Target, cysteine dioxygenase from Pseudomonadota: MQSYTLDQYIADIRQIASDESDNSKITDKIKPLAEKITAERGWFKAQYREVDDEQGFGLHLLFEEENHDLAVFVIAWAPGKGLAAHNHKTWAVVSGIEGQEHEVNYTRRDDGSKPGFADLAVTREETLYPGKAVCCMPEDIHSVWNNGQQVAVSLHTYGRHLNHTGRSVFDVDAKTESPCVVKVKD

Starting design, a 64-residue minibinder: MTEENLQERLAEIKRLVERGKFEKAFLKLQKLDRGGYENLWVEVMESDDPVYQALVAWVPEYQR

Folding the sequences together gives this model.
């Protein structure tokens, strides 16, 4: 029998975002709750494993505030698929549900003054495992790849809907930066 | 990707913009850009082509 529900998680993150303005304090408070709700599987639906064949991953919107502020997704990554280096332009808490997600973190070496140009260096590589969460600040840059043979799934909590933050995707080799928009599943 | 294939894909994107399918056009451009080593988005952004400029103008409005 479990007492923590998705509705309770959503209520808790809404309260935290209302009470706190410091991004690191917000993510620090949400992280253990994200780990707690992903350990409880009563809310999880089989459809959350569905991916979009063209982009290689599926975004399943579970909650969003009316003004695009505060959004919760489940993201499913097909084997061998991922998203190149990108930021979120909002805080994020990502908690692993199934499978493993290979994450590479980057820092920007240029000053951001040249439109379309970005020069990135790897700072850290890690694996997101089920039951663990990671926190991202708005300008943090990472890539995510499912190097396994099964669909990888994680719960994502963002300070704002990802298509409405003005965030970027990067090509590390070509040293480019461009707007990032992703397809959200219906 | 050959230059001929790139131009065919860009023509498809431009037709989508002309039909008002901005999100689909951008998603296709984004996928194509991520597969290359060139600054395709910068080329589109700096282009004099009014079809490309319509797509460039759409992005910040969508992202609001």
């Amino acid at each position: 029998m479990q007492s923590y529900t998705l509705d309770q998680y959503i209520a808790d993150i809404r309260q935290i975002a209302s009470d706190e303005s410091d991004n690191s304090k917000i993510t620090d408070k949400i992280k253990p709750l994200a780990e707690k709700i992903t350990a409880e599987r009563g809310w999880f639906k089989a459809q959350y494993r569905e991916v979009d064949d063209e982009q290689g991953f599926g975004l399943h919107l579970l909650f969003e505030e009316e003004n695009h502020d505060l959004a919760v997704f489940v993201i499913a990554w097909a084997p061998g698929k991922g998203l190149a280096a990108h930021n979120h332009k909002t805080w994020a808490v990502v908690s692993g549900i199934e499978g493993q997600e290979h994450e590479v973190n980057y820092t920007r070496r240029d000053d951001g003054s040249k439109p379309g140009f970005a020069d990135l260096a790897v700072t850290r590589e890690e694996t997101l495992y089920p039951g663990k969460a990671v926190c991202c600040m708005p300008e943090d840059i990472h890539s995510v790849w499912n190097n396994g043979q099964q669909v990888a799934v994680s719960l994502h909590t963002y300070g704002r809907h990802l298509n409405h933050t003005g965030r970027s995707v990067f090509d590390v080799d070509a040293k480019t930066e461009s707007p990032c928009v992703v397809k959200v599943k219906d | 990707m050959t230059e001929e294939n790139l131009q065919e894909r860009l023509a498809e994107i431009k037709r989508l913009v002309e039909r008002g399918k901005f999100e689909k056009a951008f998603l296709k451009l984004q996928k194509l850009d991520r597969g290359g080593y060139e600054n395709l988005w910068v080329e589109v952004m700096e282009s004099d082509d009014p079809v490309y400029q319509a797509l460039v103008a759409w992005v910040p409005e969508y992202q609001r």

The site lies mostly near the target's C-terminus. It includes a polar loop (R160 and N163 to R167), strand residues such as V169, D171, S178 and P179, and the largely hydrophobic stretch C180 to V182. Other target loops contribute E54, P115 and G116. All structures and outcomes here are computed, so statements about binding describe the quality of a modelled interface, untested by experiment. Each step makes one substitution in the binder and is compared with the best design so far.

## Step 1: L27V

L27V shortens a hydrophobic side chain in helix 2. The starting design cannot be placed reliably on the target, so L27 has no contacts to assign. Predicted binding is reduced, and leucine stays. The variant's placement is also uncertain, leaving the result unexplained by contacts.

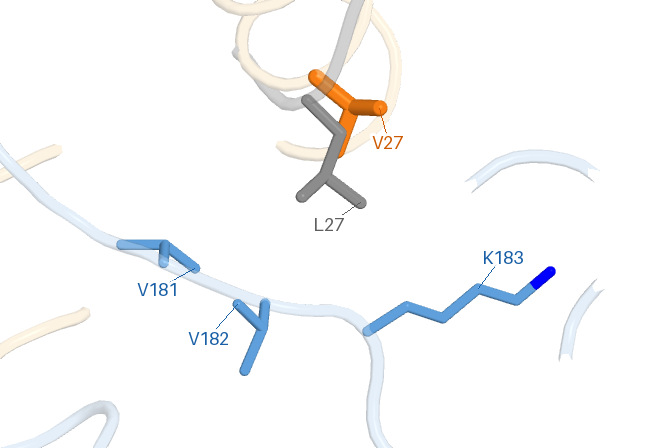
L27V near target V181, V182 and K183, with the old side chain gray, the new one orange and target residues blue. These views use one predicted model apiece and draw its polar contacts as dashes; the description keeps to bonds found in a majority of the models.

## Step 2: Y62L

Y62L replaces a helix 4 tyrosine whose partners are likewise unknown at this point. The substitution reduces predicted binding and is dropped. No dependable complex emerges to show whether the ring or the hydroxyl is missed.

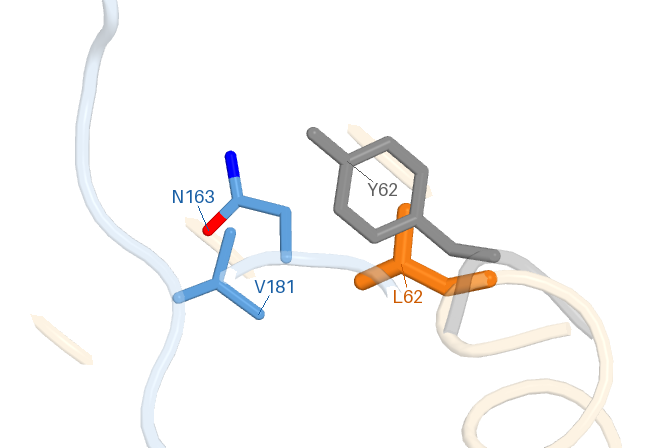
Y62L beside target N163 and V181.

## Step 3: E38S

E38S exchanges a loop glutamate, with no defined contacts, for a small neutral residue. Predicted binding is improved, making this the best design so far. The binder now has a credible position, with S38 against target D171. Removing a negative charge next to that aspartate probably relieves repulsion.

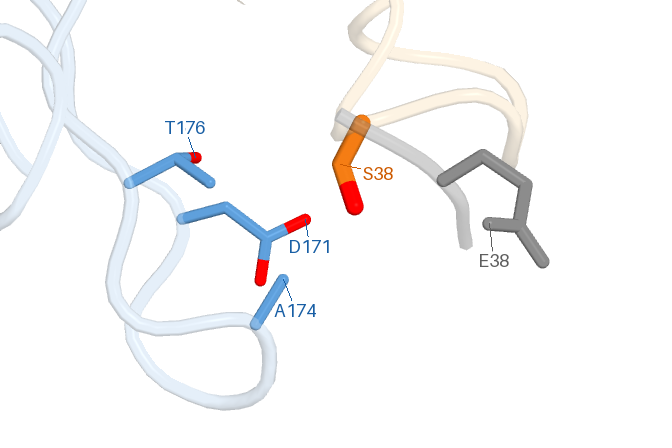
E38S with target D171, A174 and T176, the old binder overlaid on the new pose.

## Step 4: L40V

L40V alters a helix 3 leucine that has no consistent contact with the target. Predicted binding is reduced, so L40 remains. The variant no longer docks convincingly. Valine is smaller and less suited to helices, and may weaken the binder's own fold.

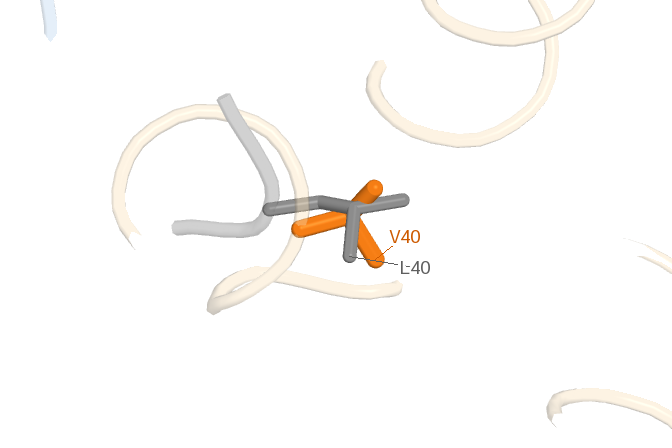
L40V overlaid on the earlier design's pose, with no target residue near enough to draw.

## Step 5: Y62T

Y62T puts threonine in place of a tyrosine that now hydrogen-bonds to target N163 and lies against N163 and V181, while its backbone bonds to target H164. The result is a large reduction in predicted binding, and Y62 is kept. The complex becomes ill-defined. Threonine has a hydroxyl too, but presumably lacks the reach and surface to span these residues.

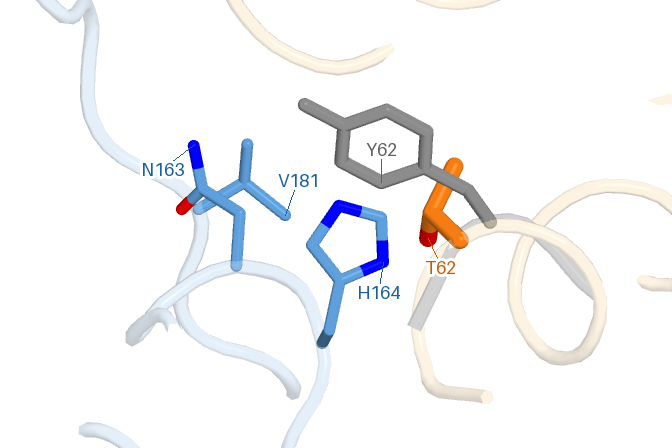
Y62T among target N163, H164 and V181.

## Step 6: D33I

In helix 2, D33I swaps an aspartate that only grazes target S178 for a hydrophobic residue. Predicted binding is greatly improved, and the substitution is carried forward. I33 has the same marginal contact, so contacts do not explain the gain. Isoleucine may stabilize the helix, or remove a charge that is costly near the interface.

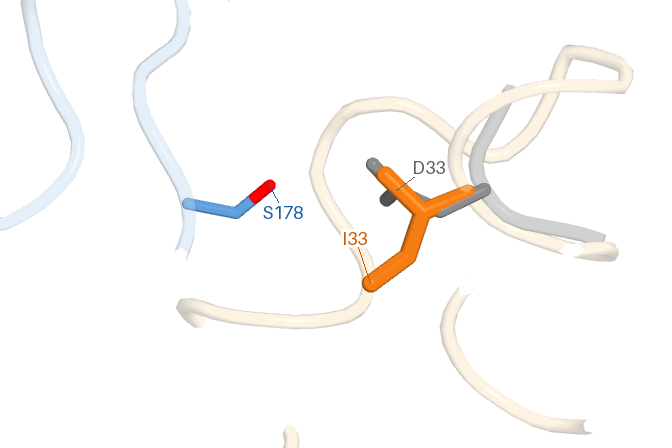
D33I next to target S178.

## Step 7: F26P

F26P introduces proline into helix 2, where the phenylalanine ring rests on target P179 and V181. This sharply reduces predicted binding and is discarded. P26 reaches only V181. Besides leaving P179 less covered, proline probably distorts the helix, as it lacks a backbone NH.

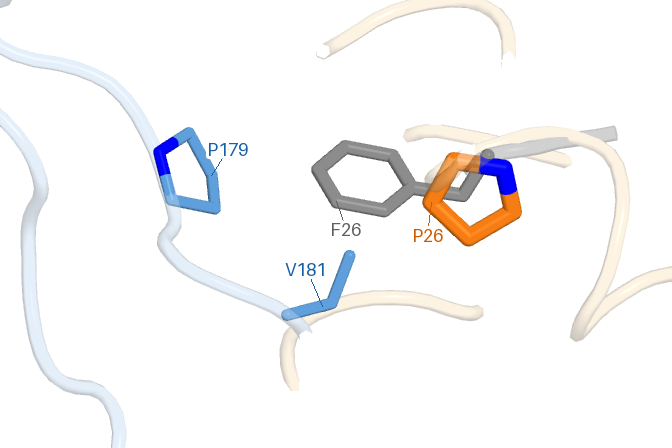
F26P facing target P179 and V181.

## Step 8: Q30V

Q30V removes a helix 2 amide that hydrogen-bonds to the backbone of target V181. Predicted binding is reduced, and glutamine stays. V30 merely brushes target P179 and V181. Binder V59 loses its contact with target P179, and binder Q63 its backbone bond to target T165. A new salt bridge from binder K31 to target E54 apparently cannot make up for these losses.

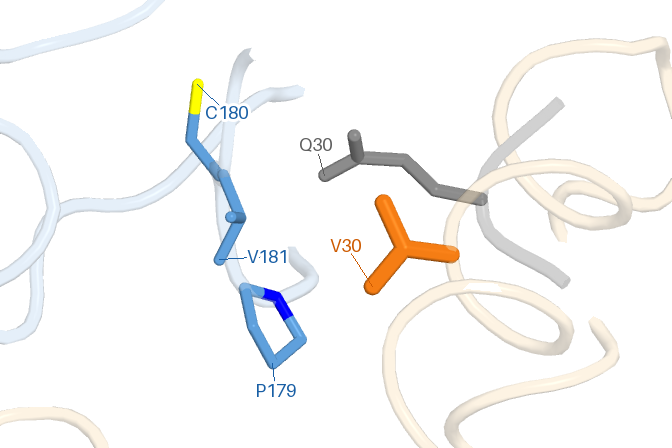
Q30V alongside target P179, C180 and V181.

## Step 9: K31I

K31I replaces a helix 2 lysine in faint contact with target E54. Predicted binding is essentially unchanged, so the best design so far keeps K31. I31 sits against target E54 and Q55, and binder R34 now meets target L83. These added contacts seem to be worth little, perhaps because isoleucine is a poor match for polar neighbors.

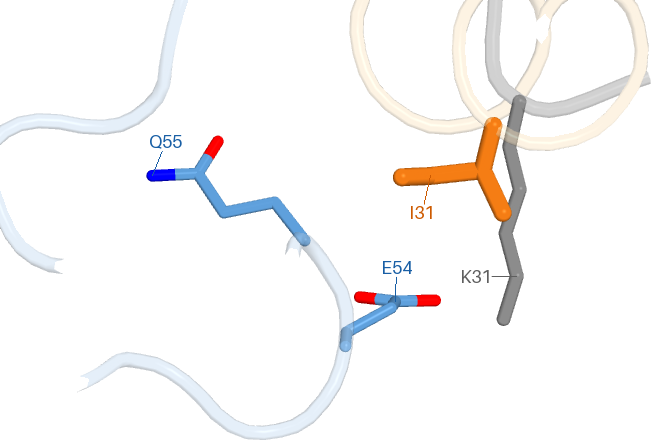
K31I near target E54 and Q55.

## Step 10: Q63Y

Q63Y enlarges a helix 4 residue that lies against target G166 and shares a backbone-to-backbone hydrogen bond with target T165. With tyrosine, predicted binding is reduced, and the variant is set aside. Y63 touches target H164 and G166, and its backbone bonds to R160 and H164 instead of T165. Binder K31 gains a salt bridge to target E54 and binder R34 a bond to the target V181 backbone, but binder V59 leaves target P179. The ring may shift helix 4 into a poorer fit.

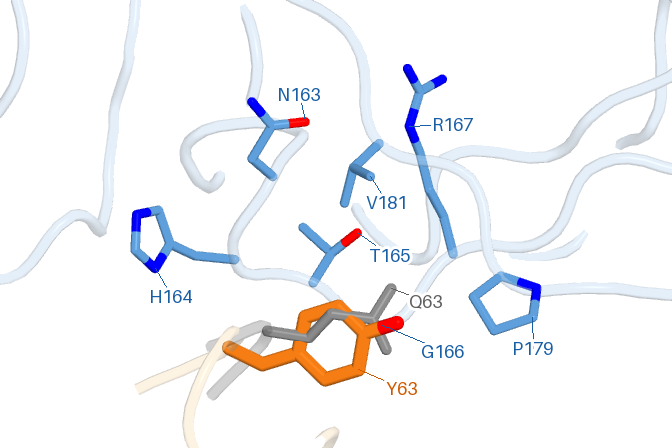
Q63Y with target N163 to R167, P179 and V181.

## Step 11: Q30W

Q30W places a bulky indole where glutamine bonds to the backbone of target V181. Predicted binding is strongly reduced, and Q30 again stays. The binder has no reliable placement. Together with Q30V, this suggests that the position needs a slender polar side chain able to reach the target backbone.

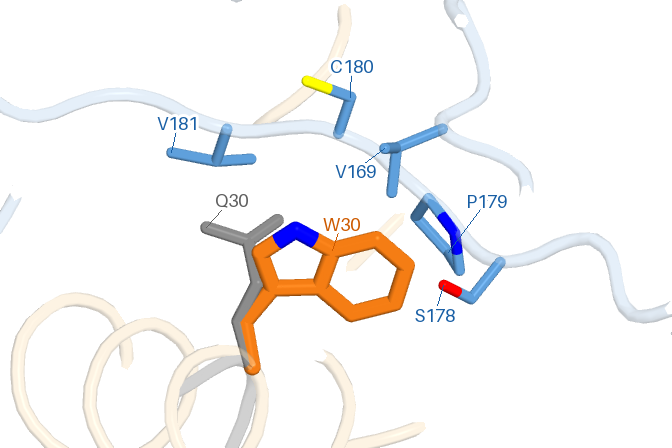
Q30W overlaid on the earlier design's pose, with target V169 and S178 to V181.

## Step 12: F26D

F26D trades the ring covering target P179 and V181 for a short acidic side chain. A large reduction in predicted binding follows, and the substitution is rejected. No trustworthy arrangement remains. Burying a carboxylate against these nonpolar side chains would probably strip it of water without offering a partner.

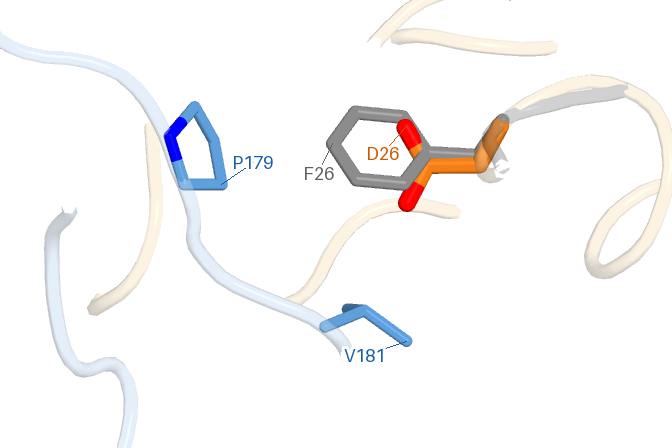
F26D overlaid on the earlier design's pose, beside target P179 and V181.

## Step 13: F26Y

F26Y adds a hydroxyl to the same ring on target P179 and V181. It improves predicted binding and joins the best design so far. Y26 keeps both contacts and hydrogen-bonds to the P179 backbone, while binder Q63 gains a bond to the backbone of target C180. The likely benefit is extra polar anchoring at no cost in packing.

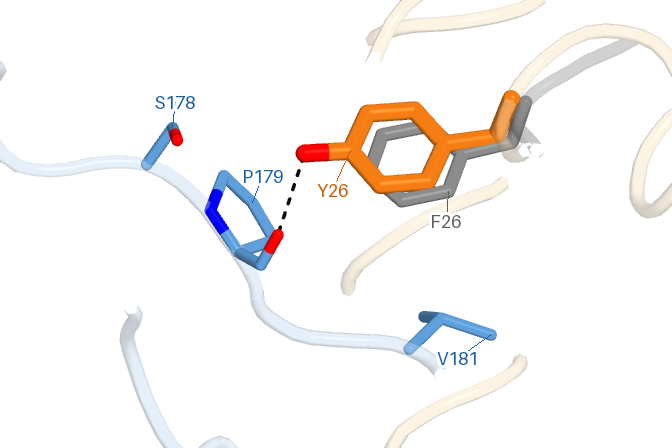
F26Y with target S178, P179 and V181.

## Step 14: Y26I

Y26I substitutes a branched aliphatic residue for the tyrosine that covers target P179 and V181 and bonds to the P179 backbone. Predicted binding is reduced, so tyrosine is retained. I26 contacts V181 alone. Binder Q30 now also leans on V181, but binder Q63 loses a bond to the backbone of target R167. Hydrophobicity seems insufficient without the reach to P179.

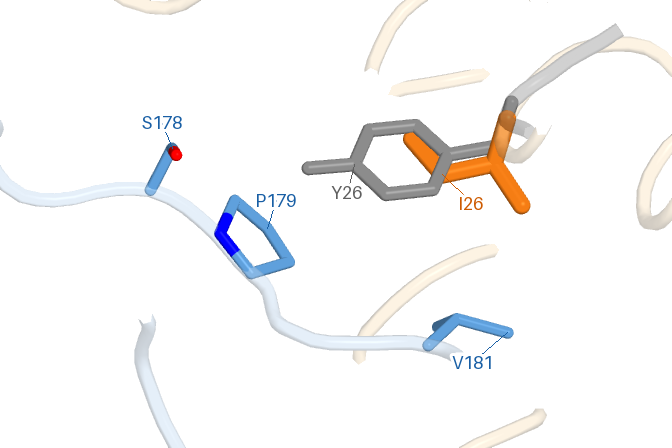
Y26I near target S178, P179 and V181.

## Step 15: L27A

L27A cuts back to a methyl group the leucine that now nestles against target V181 and V182. Predicted binding is greatly reduced, and L27 stays. The variant cannot be positioned with confidence. Since valine also falls short here, leucine's length is probably needed to cover the two target valines.

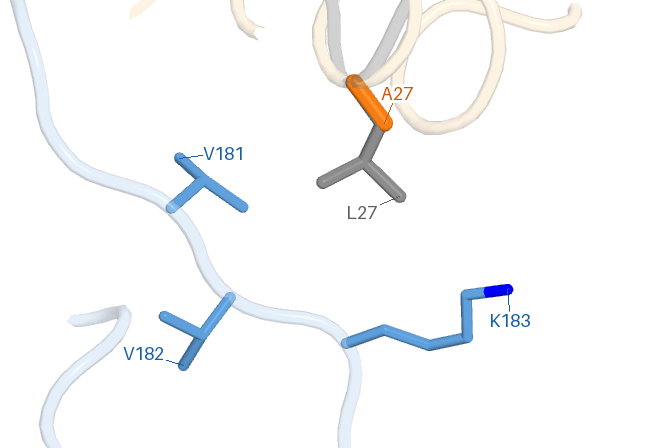
L27A overlaid on the earlier design's pose, with target V181, V182 and K183.

## Step 16: Y62K

Y62K puts a flexible, charged chain where tyrosine contacts target N163, H164 and V181 and hydrogen-bonds to the first two. This reduces predicted binding severely and is not kept. The binding mode becomes uncertain. Leucine, threonine and lysine all fare worse than tyrosine, suggesting that this partly polar surface suits a flat ring with a polar tip.

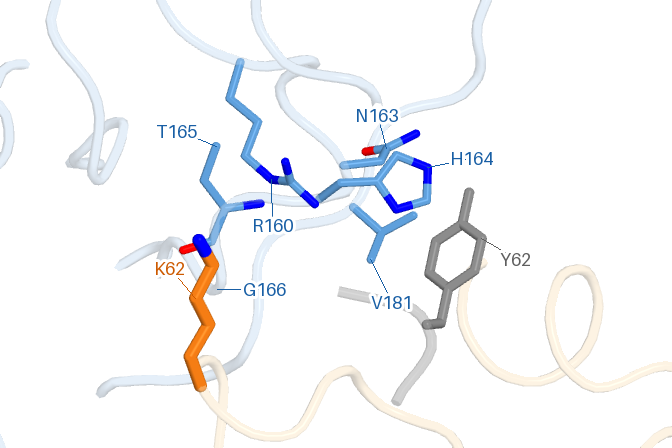
Y62K overlaid on the earlier design's pose, with target R160, N163 to G166 and V181.

## Step 17: R34L

R34L replaces a helix 2 arginine that just skims target F57 and L83. Predicted binding is improved, and leucine is carried forward. L34 settles against target V169. A compact nonpolar side chain plausibly gains more from this valine than the long, charged one does from its glancing contacts.

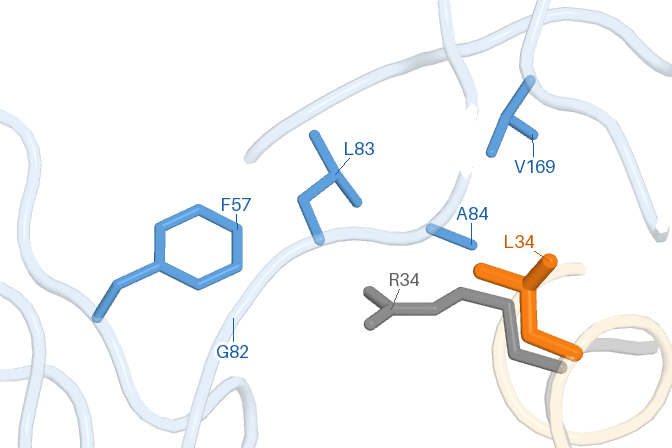
R34L among target F57, G82, L83, A84 and V169.

## Step 18: Y26V

Y26V puts a small branched residue in place of the tyrosine lying on target P179 and V181. Predicted binding is reduced, and Y26 remains. Like isoleucine, valine keeps V181 but loses both the packing and the hydrogen bond at P179, which probably accounts for the drop.

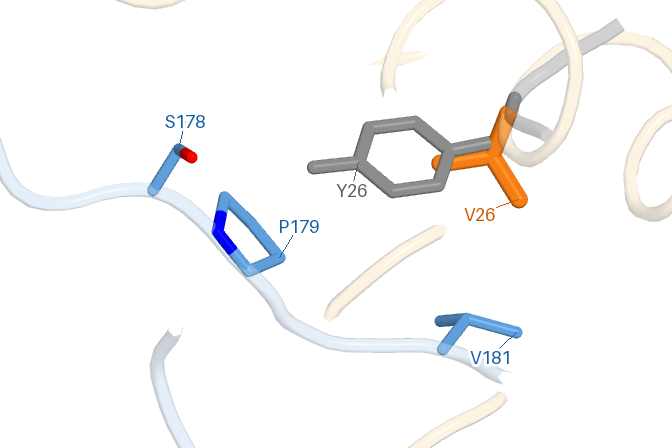
Y26V beside target S178, P179 and V181.

## The resulting design

The best design overall: MTEENLQERLAEIKRLVERGKFEKAYLKLQKLILGGYSNLWVEVMESDDPVYQALVAWVPEYQR

It carries F26Y+D33I+R34L+E38S. Predicted binding is greatly improved over the start, and the interface is modelled with confidence.

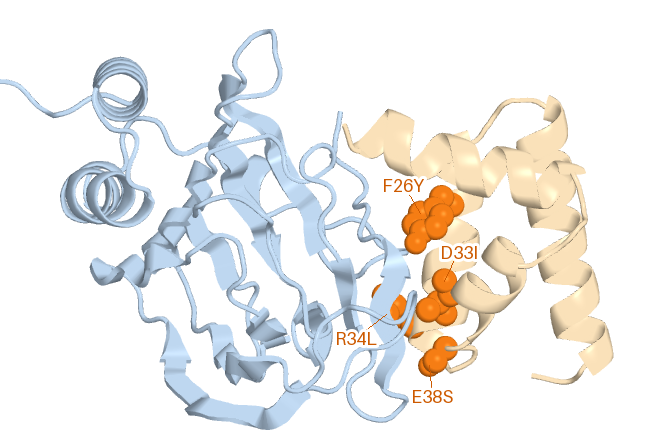
The whole final complex, target pale blue and binder pale orange, with the side chains of F26Y+D33I+R34L+E38S as orange spheres.

## What the target wants

The predictions favor a binder that covers target P179, V181 and V182 with nonpolar surface while hydrogen-bonding to the nearby backbone. In binder helix 2, that means tyrosine at 26 for both jobs, leucine at 27 for the two valines, glutamine at 30 for the V181 backbone, and leucine at 34 for target V169. Isoleucine is strongly preferred to aspartate at 33, for reasons the contacts do not show. At 38, a small neutral serine is favored, and in the final model it hydrogen-bonds to target D171.

The binder's C-terminal end holds the target's polar loop. Tyrosine is favored at 62, bridging target N163, H164 and V181, and glutamine at 63, bonding to the backbone of target T165, R167 and C180. The backbone of binder R64 bonds to target R160 and H164. Binder W41 and V59 add cover on target P179, while binder V42 and M45 meet target G116 and P115 respectively, though none of these five positions is varied here.

The predictions disfavor losing the ring at 26 or 62, shortening the leucine at 27 or 40, replacing the glutamines with the hydrophobic or aromatic residues tried, and placing an acid at 26, 33 or 38. Extra contacts with target E54 bring no net gain in any variant that makes them.